Interviewer: The target is the bacterial iron-sulfur cluster assembly protein CyaY: MTDTEFLDHAEKLLLAVEQGCDRINDTTDADLDAQRSGGMVTITFPNRSQIVINLQKPLHEIWMAAQSGGYHYRLEDGAWKDTKGDGEFFAALTRDASRQSGMPLVFSAS

The starting antibody Fv is: VH: QVQLVQSGAEVKKPGASVKVSCKASGYTITDYSMNWVRQATGQGLEWMGWMLKKKGKTGYAQKFQGRVTMTRNTSISTAYMELSSLRSEDTAVYYCARTTGYYGSGYYYGMDVWGQGTTVTVSS VL: QSVLTQPPSVSAAPGQKVTISCSGSSSDFELYFIYWYQQLPGTAPKLLIYSNSNRLSGIPDRFSGSKSGTSATLGITGLQTGDEADYYCGTAVASDIPYFVFGGGTKLTVL

This is the structural model for those sequences.
């Protein structure tokens, strides 16, 4: 995968996260604050905790930092898979965002 | 003191509609979502739907889609639930209940304050 | 989407301990925040436990909540005759617009 291909896929992931926050704010009381800075999205929850998602171009990875820990993902077979396990990025984001918001949320690739 | 006070008992014919009111005091009604829950005699609790706090978007249980409308008048701190095309199976006590909302370090969908209930009887 | 299942009834003598289960059939149960309600005869429900295990202010510590796997549990120790009531679990369920569900309820008899 070239740097250009990685950046294209990573941008789609970051947009899906931002769009997910907008949809959640429209259909729930979650009140997520998503801020974009270049290759980074920061989600701030009403309890002031955060999830930070950023791209790592030299590694072709997406990194996620949540209260539960730090995670690294690579694009494999059309999905962003955890480099240290068998988790998938949007499932992990769904779990951690739900925990940090205190309500069941859903994030997805589209 | 936070309180929800509901309108009085109603007797309706099948095919009619009923509109139950729920007046909130001791808090700002747009700061918390409002749920509507019913209970037929000897039966369990049945969630009907809710209105979200800020924008007033509604979500209804599938069973009531097309028959239920939830509204509010914020100037008089009152929420409403209207159920149309009534059937005898709609005979129940209807409750309004406030979502717990922000509490401690989180947001919770629990229902911490309940109205006293409104008995609706549907009989021919 | 999953239905919450409770036993229809439980009973125990005054001073005893009882547990009431609330189980889901879905892997999504891990994401649920379980609430417990007490309904005394002829009254509106009362919230006891929020978010799996937290007591609401003013609820005695003989009421406890826990969640593990696909099941949640309400525990009541030192049973009193005044604890005779119907008990419901409930949770919000994720969807495009989330919704709330109650379990079927459990009648507690204190003999």
């Amino acid at each position: 995968m070239t740097d250009t291909e990685f950046l294209d896929h990573a941008e789609k992931l970051l947009l899906a996260v931002e769009q997910g926050c907008d949809r959640i704010n429209d259909t729930t009381d979650a009140d997520l604050d998503a801020q974009r800075s270049g290759g980074m999205v920061t989600i701030t929850f009403p309890n002031r905790s955060q999830i930070v998602i950023n791209l790592q171009k030299p590694l072709h990875e997406i990194w996620m930092a949540a209260q539960s820990g730090g995670y690294h993902y690579r694009l494999e077979d059309g999905a962003w898979k955890d480099t240290k396990g068998d988790g998938e990025f949007f499932a992990a984001l769904t779990r951690d965002a739900s925990r940090q918001s205190g309500m069941p949320l859903v994030f997805s690739a589209s | 003191q936070v309180q929800l006070v509901q309108s009085g008992a109603e007797v309706k014919k099948p095919g009619a509609s009923v509109k139950v009111s729920c007046k909130a005091s001791g808090y700002t009604i747009t700061d918390y979502s409002m749920n509507w829950v019913r209970q037929a005699t000897g039966q369990g609790l049945e969630w009907m739907g809710w209105m979200l706090k800020k924008k007033g978007k509604t979500g209804y249980a599938q069973k009531f889609q097309g028959r239920v409308t939830m509204t509010r008048n914020t100037s008089i701190s009152t929420a409403y639930m209207e159920l149309s095309s009534l059937r005898s199976e709609d005979t129940a006590v209807y409750y309004c209940a406030r979502t717990t909302g922000y509490y401690g370090s989180g947001y919770y969908y629990g229902m911490d304050v309940w109205g006293q209930g409104t008995t609706v009887t549907v009989s021919s | 989407q999953s239905v919450l299942t409770q036993p229809p009834s439980v009973s125990a003598a005054p001073g005893q301990k009882v547990t009431i289960s609330c189980s889901g059939s879905s892997s999504d149960f891990e994401l649920y925040f379980i609430y417990w309600y007490q309904q005394l005869p002829g009254t509106a429900p009362k919230l006891l436990i929020y978010s799996n295990s937290n007591r609401l202010s003013g609820i005695p510590d003989r009421f406890s909540g826990s969640k593990s796997g696909t099941s949640a549990t309400l525990g009541i120790t030192g049973l009193q005759t005044g604890d005779e009531a119907d008990y419901y679990c409930g949770t919000a369920v994720a969807s495009d617009i989330p919704y709330f569900v109650f379990g079927g309820g459990t009648k507690l008899t204190v003999l």

Designer: All the structures and binding outcomes here come from a model, and none is measured.

Interviewer: With the heavy chain (HC) and light chain (LC) each numbered sequentially, the first step is HC S33N/K53H with LC A94L. What do the old residues touch, and what happens?

Designer: HC S33 hydrogen-bonds to target D29, while HC K53 rests against D29 and forms a salt bridge with D31. LC A94 lies against target P104. Predicted affinity is far lower after the swaps. The model finds no reliable pose, so the cause is uncertain, but losing a positive charge beside those aspartates could contribute.

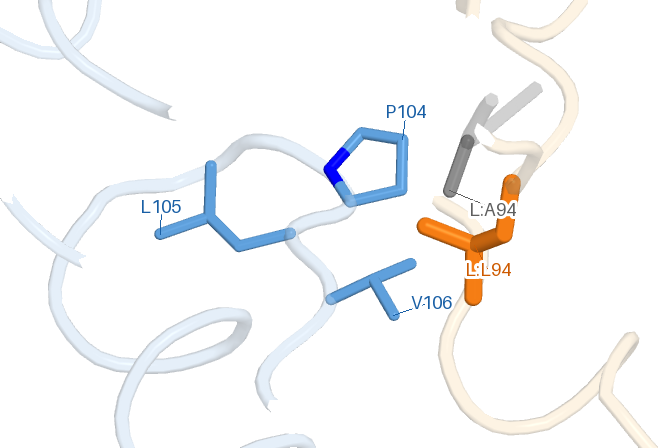
LC A94L is laid onto the earlier pose near target P104, L105 and V106, with the old side chain gray, the new one orange and the target blue. These views use one predicted model apiece and draw its polar contacts as dashes; only those that persist from model to model count as bonds in the text.

Interviewer: Back on the starting design, what about HC S33K with LC L31E?

Designer: HC S33 has its bond to target D29, and LC L31 leans on target R95. This variant is much less likely to bind, by the model, and cannot be placed with confidence. Both new charges look complementary to the target, but opposite charges help only if the side chains fit and can offset the cost of shedding water.

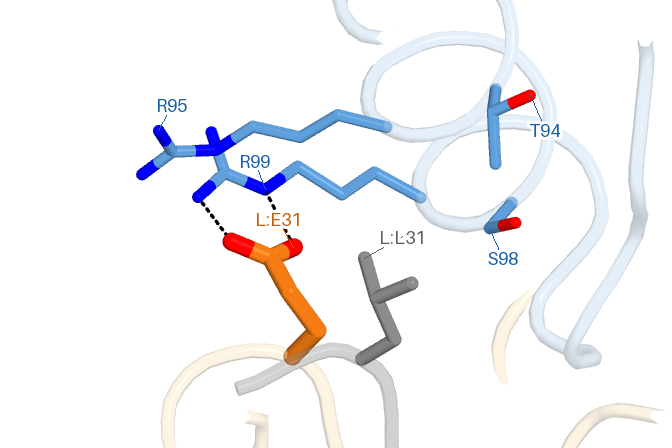
LC L31E is shown with target T94, R95, S98 and R99.

Interviewer: How does HC L52K with LC A94G fare?

Designer: HC L52, in CDR-H2, covers target T27, T28 and D29, and LC A94 meets target P104. The pair is far inferior by the score, again without a dependable pose. Both swaps may weaken close nonpolar packing, though their effects cannot be separated.

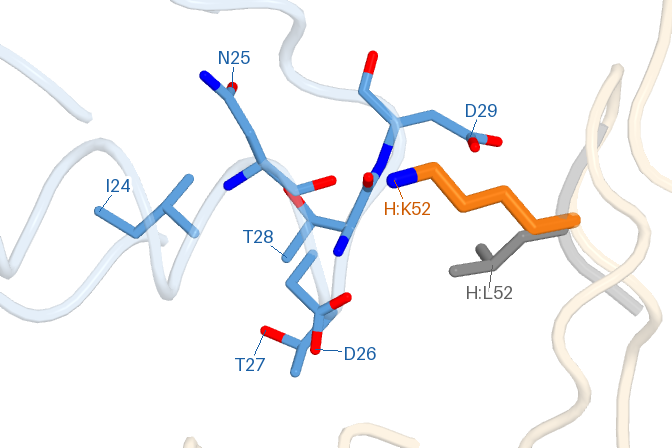
HC L52K is laid onto the earlier pose beside target residues I24 through D29.

Interviewer: Next is HC K55R/G101S with LC A92I.

Designer: Neither HC residue has a steady target contact, while LC A92, in CDR-L3, touches target P104. Predicted affinity is higher, and this becomes the current lead. HC R55 now forms a salt bridge with target D26, LC I92 keeps the proline contact, and HC S101 has no steady partner. HC Y107 also gains contacts with target N47 and S101 and stops packing against D29. The new salt bridge and a larger nonpolar group at the proline are both plausible contributors.

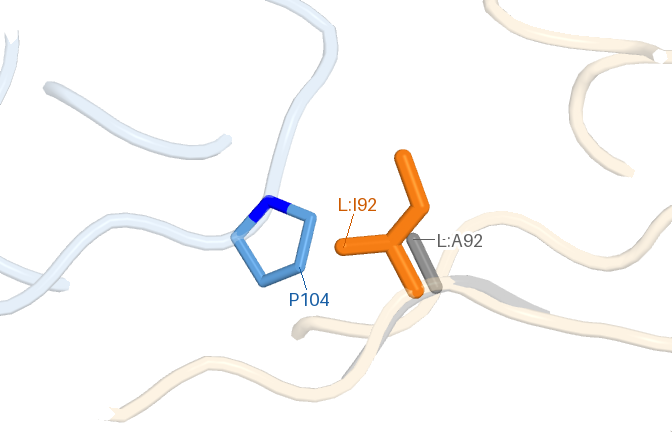
LC A92I is shown beside target P104.

Interviewer: What happens with HC K57H/S105G on top of that?

Designer: HC K57 lies against target D26 and forms a salt bridge with it; HC S105 makes no lasting contact. The variant is superior by the score, so both swaps carry forward. HC H57 stays against D26 and hydrogen-bonds to its backbone, while HC Y107 loses a hydrogen bond to target N47. With HC R55 already pairing with the aspartate, a backbone bond may be more useful than another charge. The glycine could also matter by loosening CDR-H3.

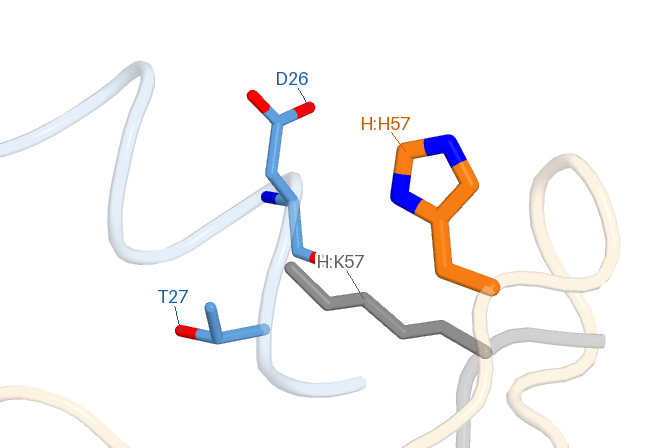
HC K57H is shown with target D26 and T27.

Interviewer: And HC H57R with LC F33Y?

Designer: HC H57 has that backbone bond, and LC F33, in CDR-L1, sits on target G102 and M103. Predicted affinity is lower than the current lead's. The arginine trades the backbone bond for a salt bridge to D26, while the tyrosine keeps the same neighbors without gaining a hydrogen bond. Either that trade or an unpaired hydroxyl might be responsible.

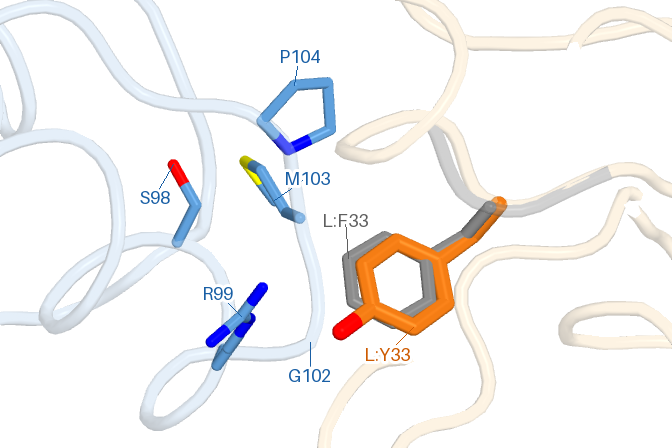
LC F33Y is shown among target S98, R99, G102, M103 and P104.

Interviewer: What does LC Y35S/S95G/D96E do?

Designer: These residues only graze the target: Y35 at G102, S95 at R23 and V106, and D96 at R23 and T27. Predicted affinity is about the same, so the current lead stays. LC S35 has no steady contact, and the other two remain marginal. LC A94 gains target L105, while HC Y107 and Y109 lose some packing. The swapped positions seem to contribute little.

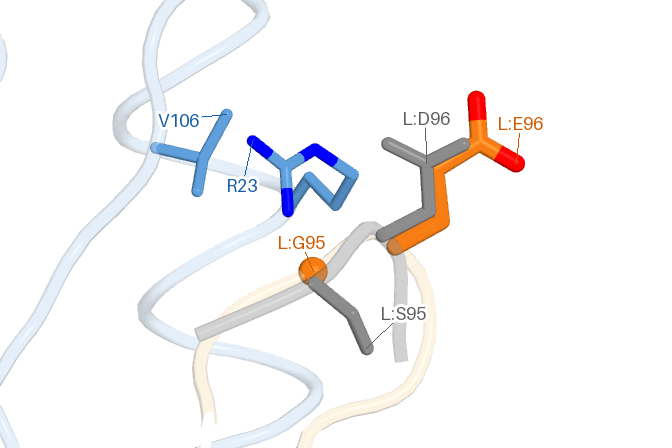
LC S95G/D96E is shown with target R23 and V106.

Interviewer: How about HC R55G/H57M?

Designer: Both old residues hold target D26, the arginine by its charge and the histidine by its backbone. By the model, the variant is far less likely to bind. HC G55 makes no steady contact, and HC M57 touches D26 without bonding to it. That suggests this aspartate needs polar partners as well as packing.

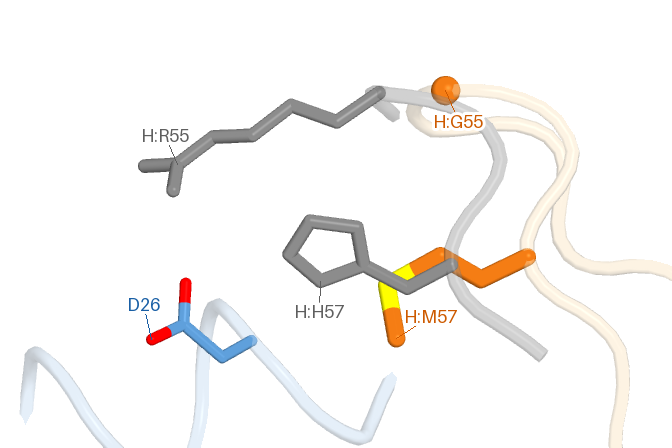
HC R55G/H57M is shown around target D26.

Interviewer: The next step is HC Y32H/G106K. Where do those sit?

Designer: In CDR-H1 and CDR-H3, neither in steady contact with the target. Predicted affinity is far higher, making this the current lead. The new residues have no steady contacts either. Elsewhere, HC Y107 regains its hydrogen bond to target N47, HC S33 and Y109 let go of target D29, and LC I92 loses a contact with target M103. These changes do not explain so large a gain. Loop shape or longer-range attraction to the target's acidic patch might be involved.

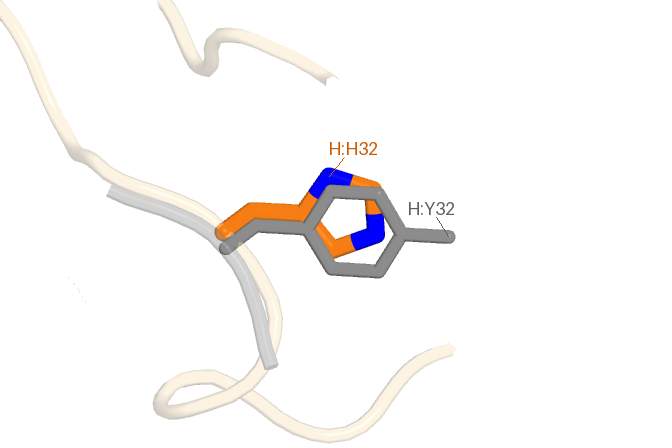
HC Y32H is shown with no target residue close enough to draw.

Interviewer: From there, what about HC Y107F with LC E30D?

Designer: HC Y107 nestles among target P46, N47, Q100, S101 and G102, hydrogen-bonding to N47 and the backbone of Q100. LC E30 forms a salt bridge with target R99. The result is roughly level by the score, and the swaps are not kept. Phenylalanine preserves the packing without the hydrogen bonds, and aspartate preserves the bridge. The ring may matter more than its hydroxyl, although new contacts from HC R55 to the target's N25 backbone and from HC Y109 to target D29 could be compensating.

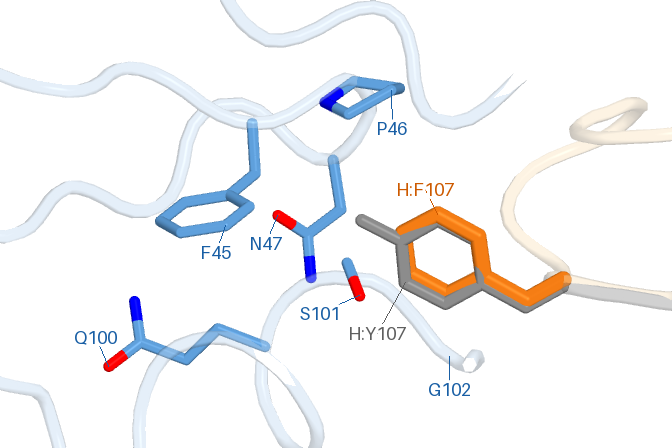
HC Y107F is shown among target F45, P46, N47, Q100, S101 and G102.

Interviewer: And HC Y107K with LC E30I/S95Y?

Designer: HC Y107 and LC E30 start with those same contacts, and LC S95 just brushes target V106. Predicted affinity is much lower, and no trustworthy pose emerges. Losing the aromatic ring and the acidic partner for R99, both preserved in the previous step, is a likely reason, but the added tyrosine could also interfere.

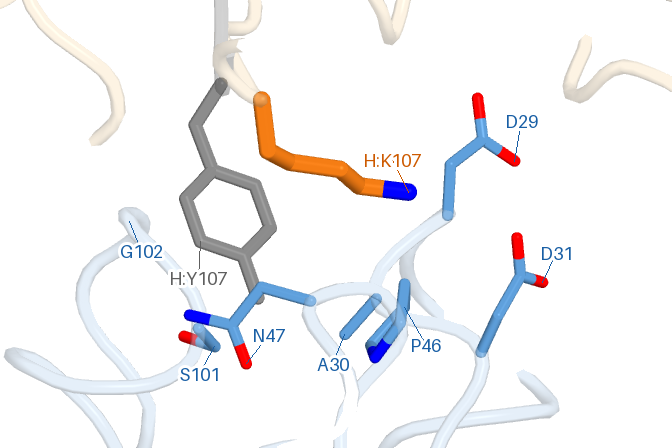
HC Y107K is shown near target D29, D31, P46, N47, S101 and G102.

Interviewer: What comes of HC K106R with LC F33Y/A94G?

Designer: HC K106 has no steady partner. In the current lead, LC F33 spans target S98, G102, M103 and P104, and LC A94 also meets P104. The variant is far inferior by the score. Its pose shifts, with LC Y33 hydrogen-bonding to target N47 and, backbone to backbone, G102. LC G94 scarcely reaches the proline, and HC L52 and K53 lose target D29. New hydrogen bonds from HC S33 and S101 to target D29 and D31 apparently cannot make up for the disturbed packing.

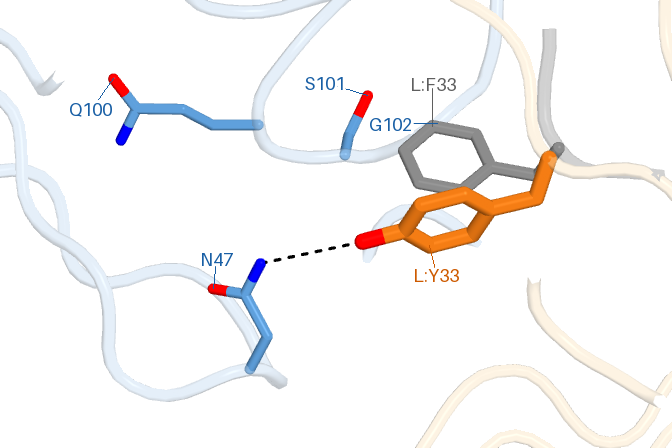
LC F33Y is shown with target N47, Q100, S101 and G102, with the old binder laid onto the new pose.

Interviewer: How does HC Y102A/Y109P compare?

Designer: Both are CDR-H3 tyrosines, with Y102 against target P46 and N47 and Y109 against target G102 and M103. The model makes this variant much less likely to bind than the current lead. The alanine loses contact and the proline hardly reaches. HC Y107 also loses target N47, though HC S33 bonds to target D29 again. Removing the rings probably costs packing, and proline may distort the loop.

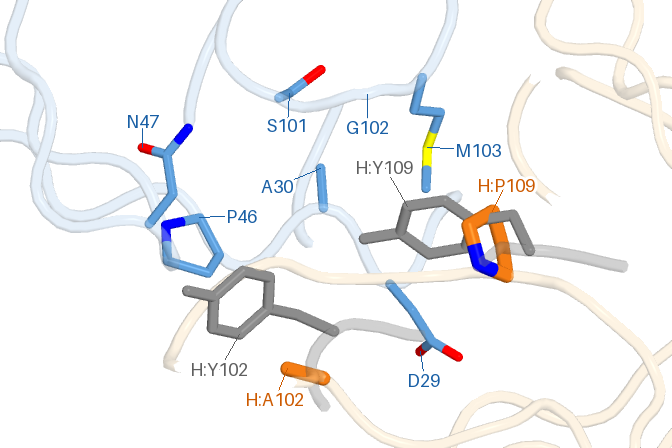
HC Y102A/Y109P is shown near target D29, P46, N47, G102 and M103.

Interviewer: What about HC Y109L with LC F33Y/S95F?

Designer: HC Y109 and LC F33 share the target surface around G102 and M103, while LC S95 skims target V106. Predicted affinity is far lower. HC L109 keeps only M103, LC Y33 hydrogen-bonds to the target backbone at S98 and R99 but loses P104, and LC F95 stays marginal. HC S33 regains target D29, while HC L52 and K53 lose contacts there and HC Y102 loses target N47. Again, new hydrogen bonds seem not to repay lost packing, though no single swap can be blamed.

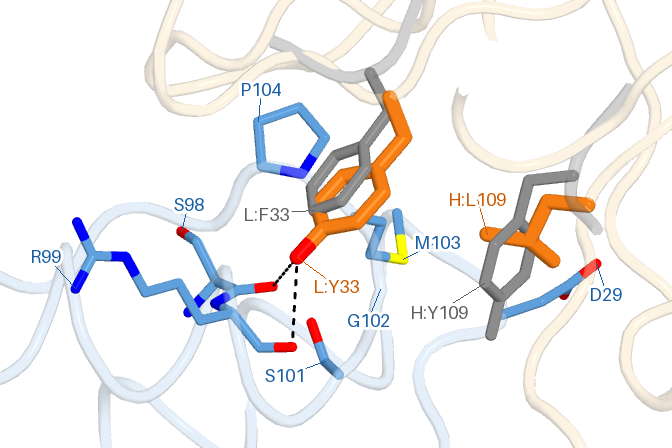
HC Y109L and LC F33Y are shown near target S98, R99, G102, M103 and P104.

Interviewer: Which design is best overall?

Designer: The one carrying HC Y32H/K55R/K57H/G101S/S105G/G106K and LC A92I. Its predicted affinity is far higher than the starting design's, and its interface is modelled with confidence.

Its sequence is: VH: QVQLVQSGAEVKKPGASVKVSCKASGYTITDHSMNWVRQATGQGLEWMGWMLKKRGHTGYAQKFQGRVTMTRNTSISTAYMELSSLRSEDTAVYYCARTTSYYGGKYYYGMDVWGQGTTVTVSS VL: QSVLTQPPSVSAAPGQKVTISCSGSSSDFELYFIYWYQQLPGTAPKLLIYSNSNRLSGIPDRFSGSKSGTSATLGITGLQTGDEADYYCGTIVASDIPYFVFGGGTKLTVL

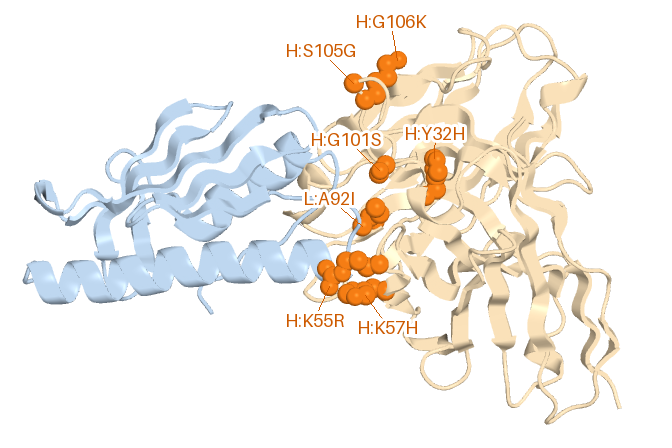
The final complex is shown with the target pale blue, the binder pale orange and the side chains that differ from the start as orange spheres.

Interviewer: So what does this target want from a binder?

Designer: Along the target's acidic stretch from D26 to D31, the predictions favor positive side chains at HC 53 and 55, a backbone-bonding histidine at HC 57, and nonpolar packing from HC L52 and LC P98. Over target P46, N47 and G102 to P104, they favor aromatic rings at HC 102, 107 and 109 and LC 33, with LC I92 and A94 against P104. An acid at LC 30 suits target R99, beside LC L31 on target R95. HC H32 and K106 are favored as a pair, despite having no steady contacts.

The predictions disfavor designs that strip the CDR-H3 rings, remove the polar partners of target D26, put charges in place of the interface leucines, enlarge HC S33, resize LC A94 or add a hydroxyl to LC F33. Each of those swaps comes with others, so the warnings are firmer for the combinations than for any one residue.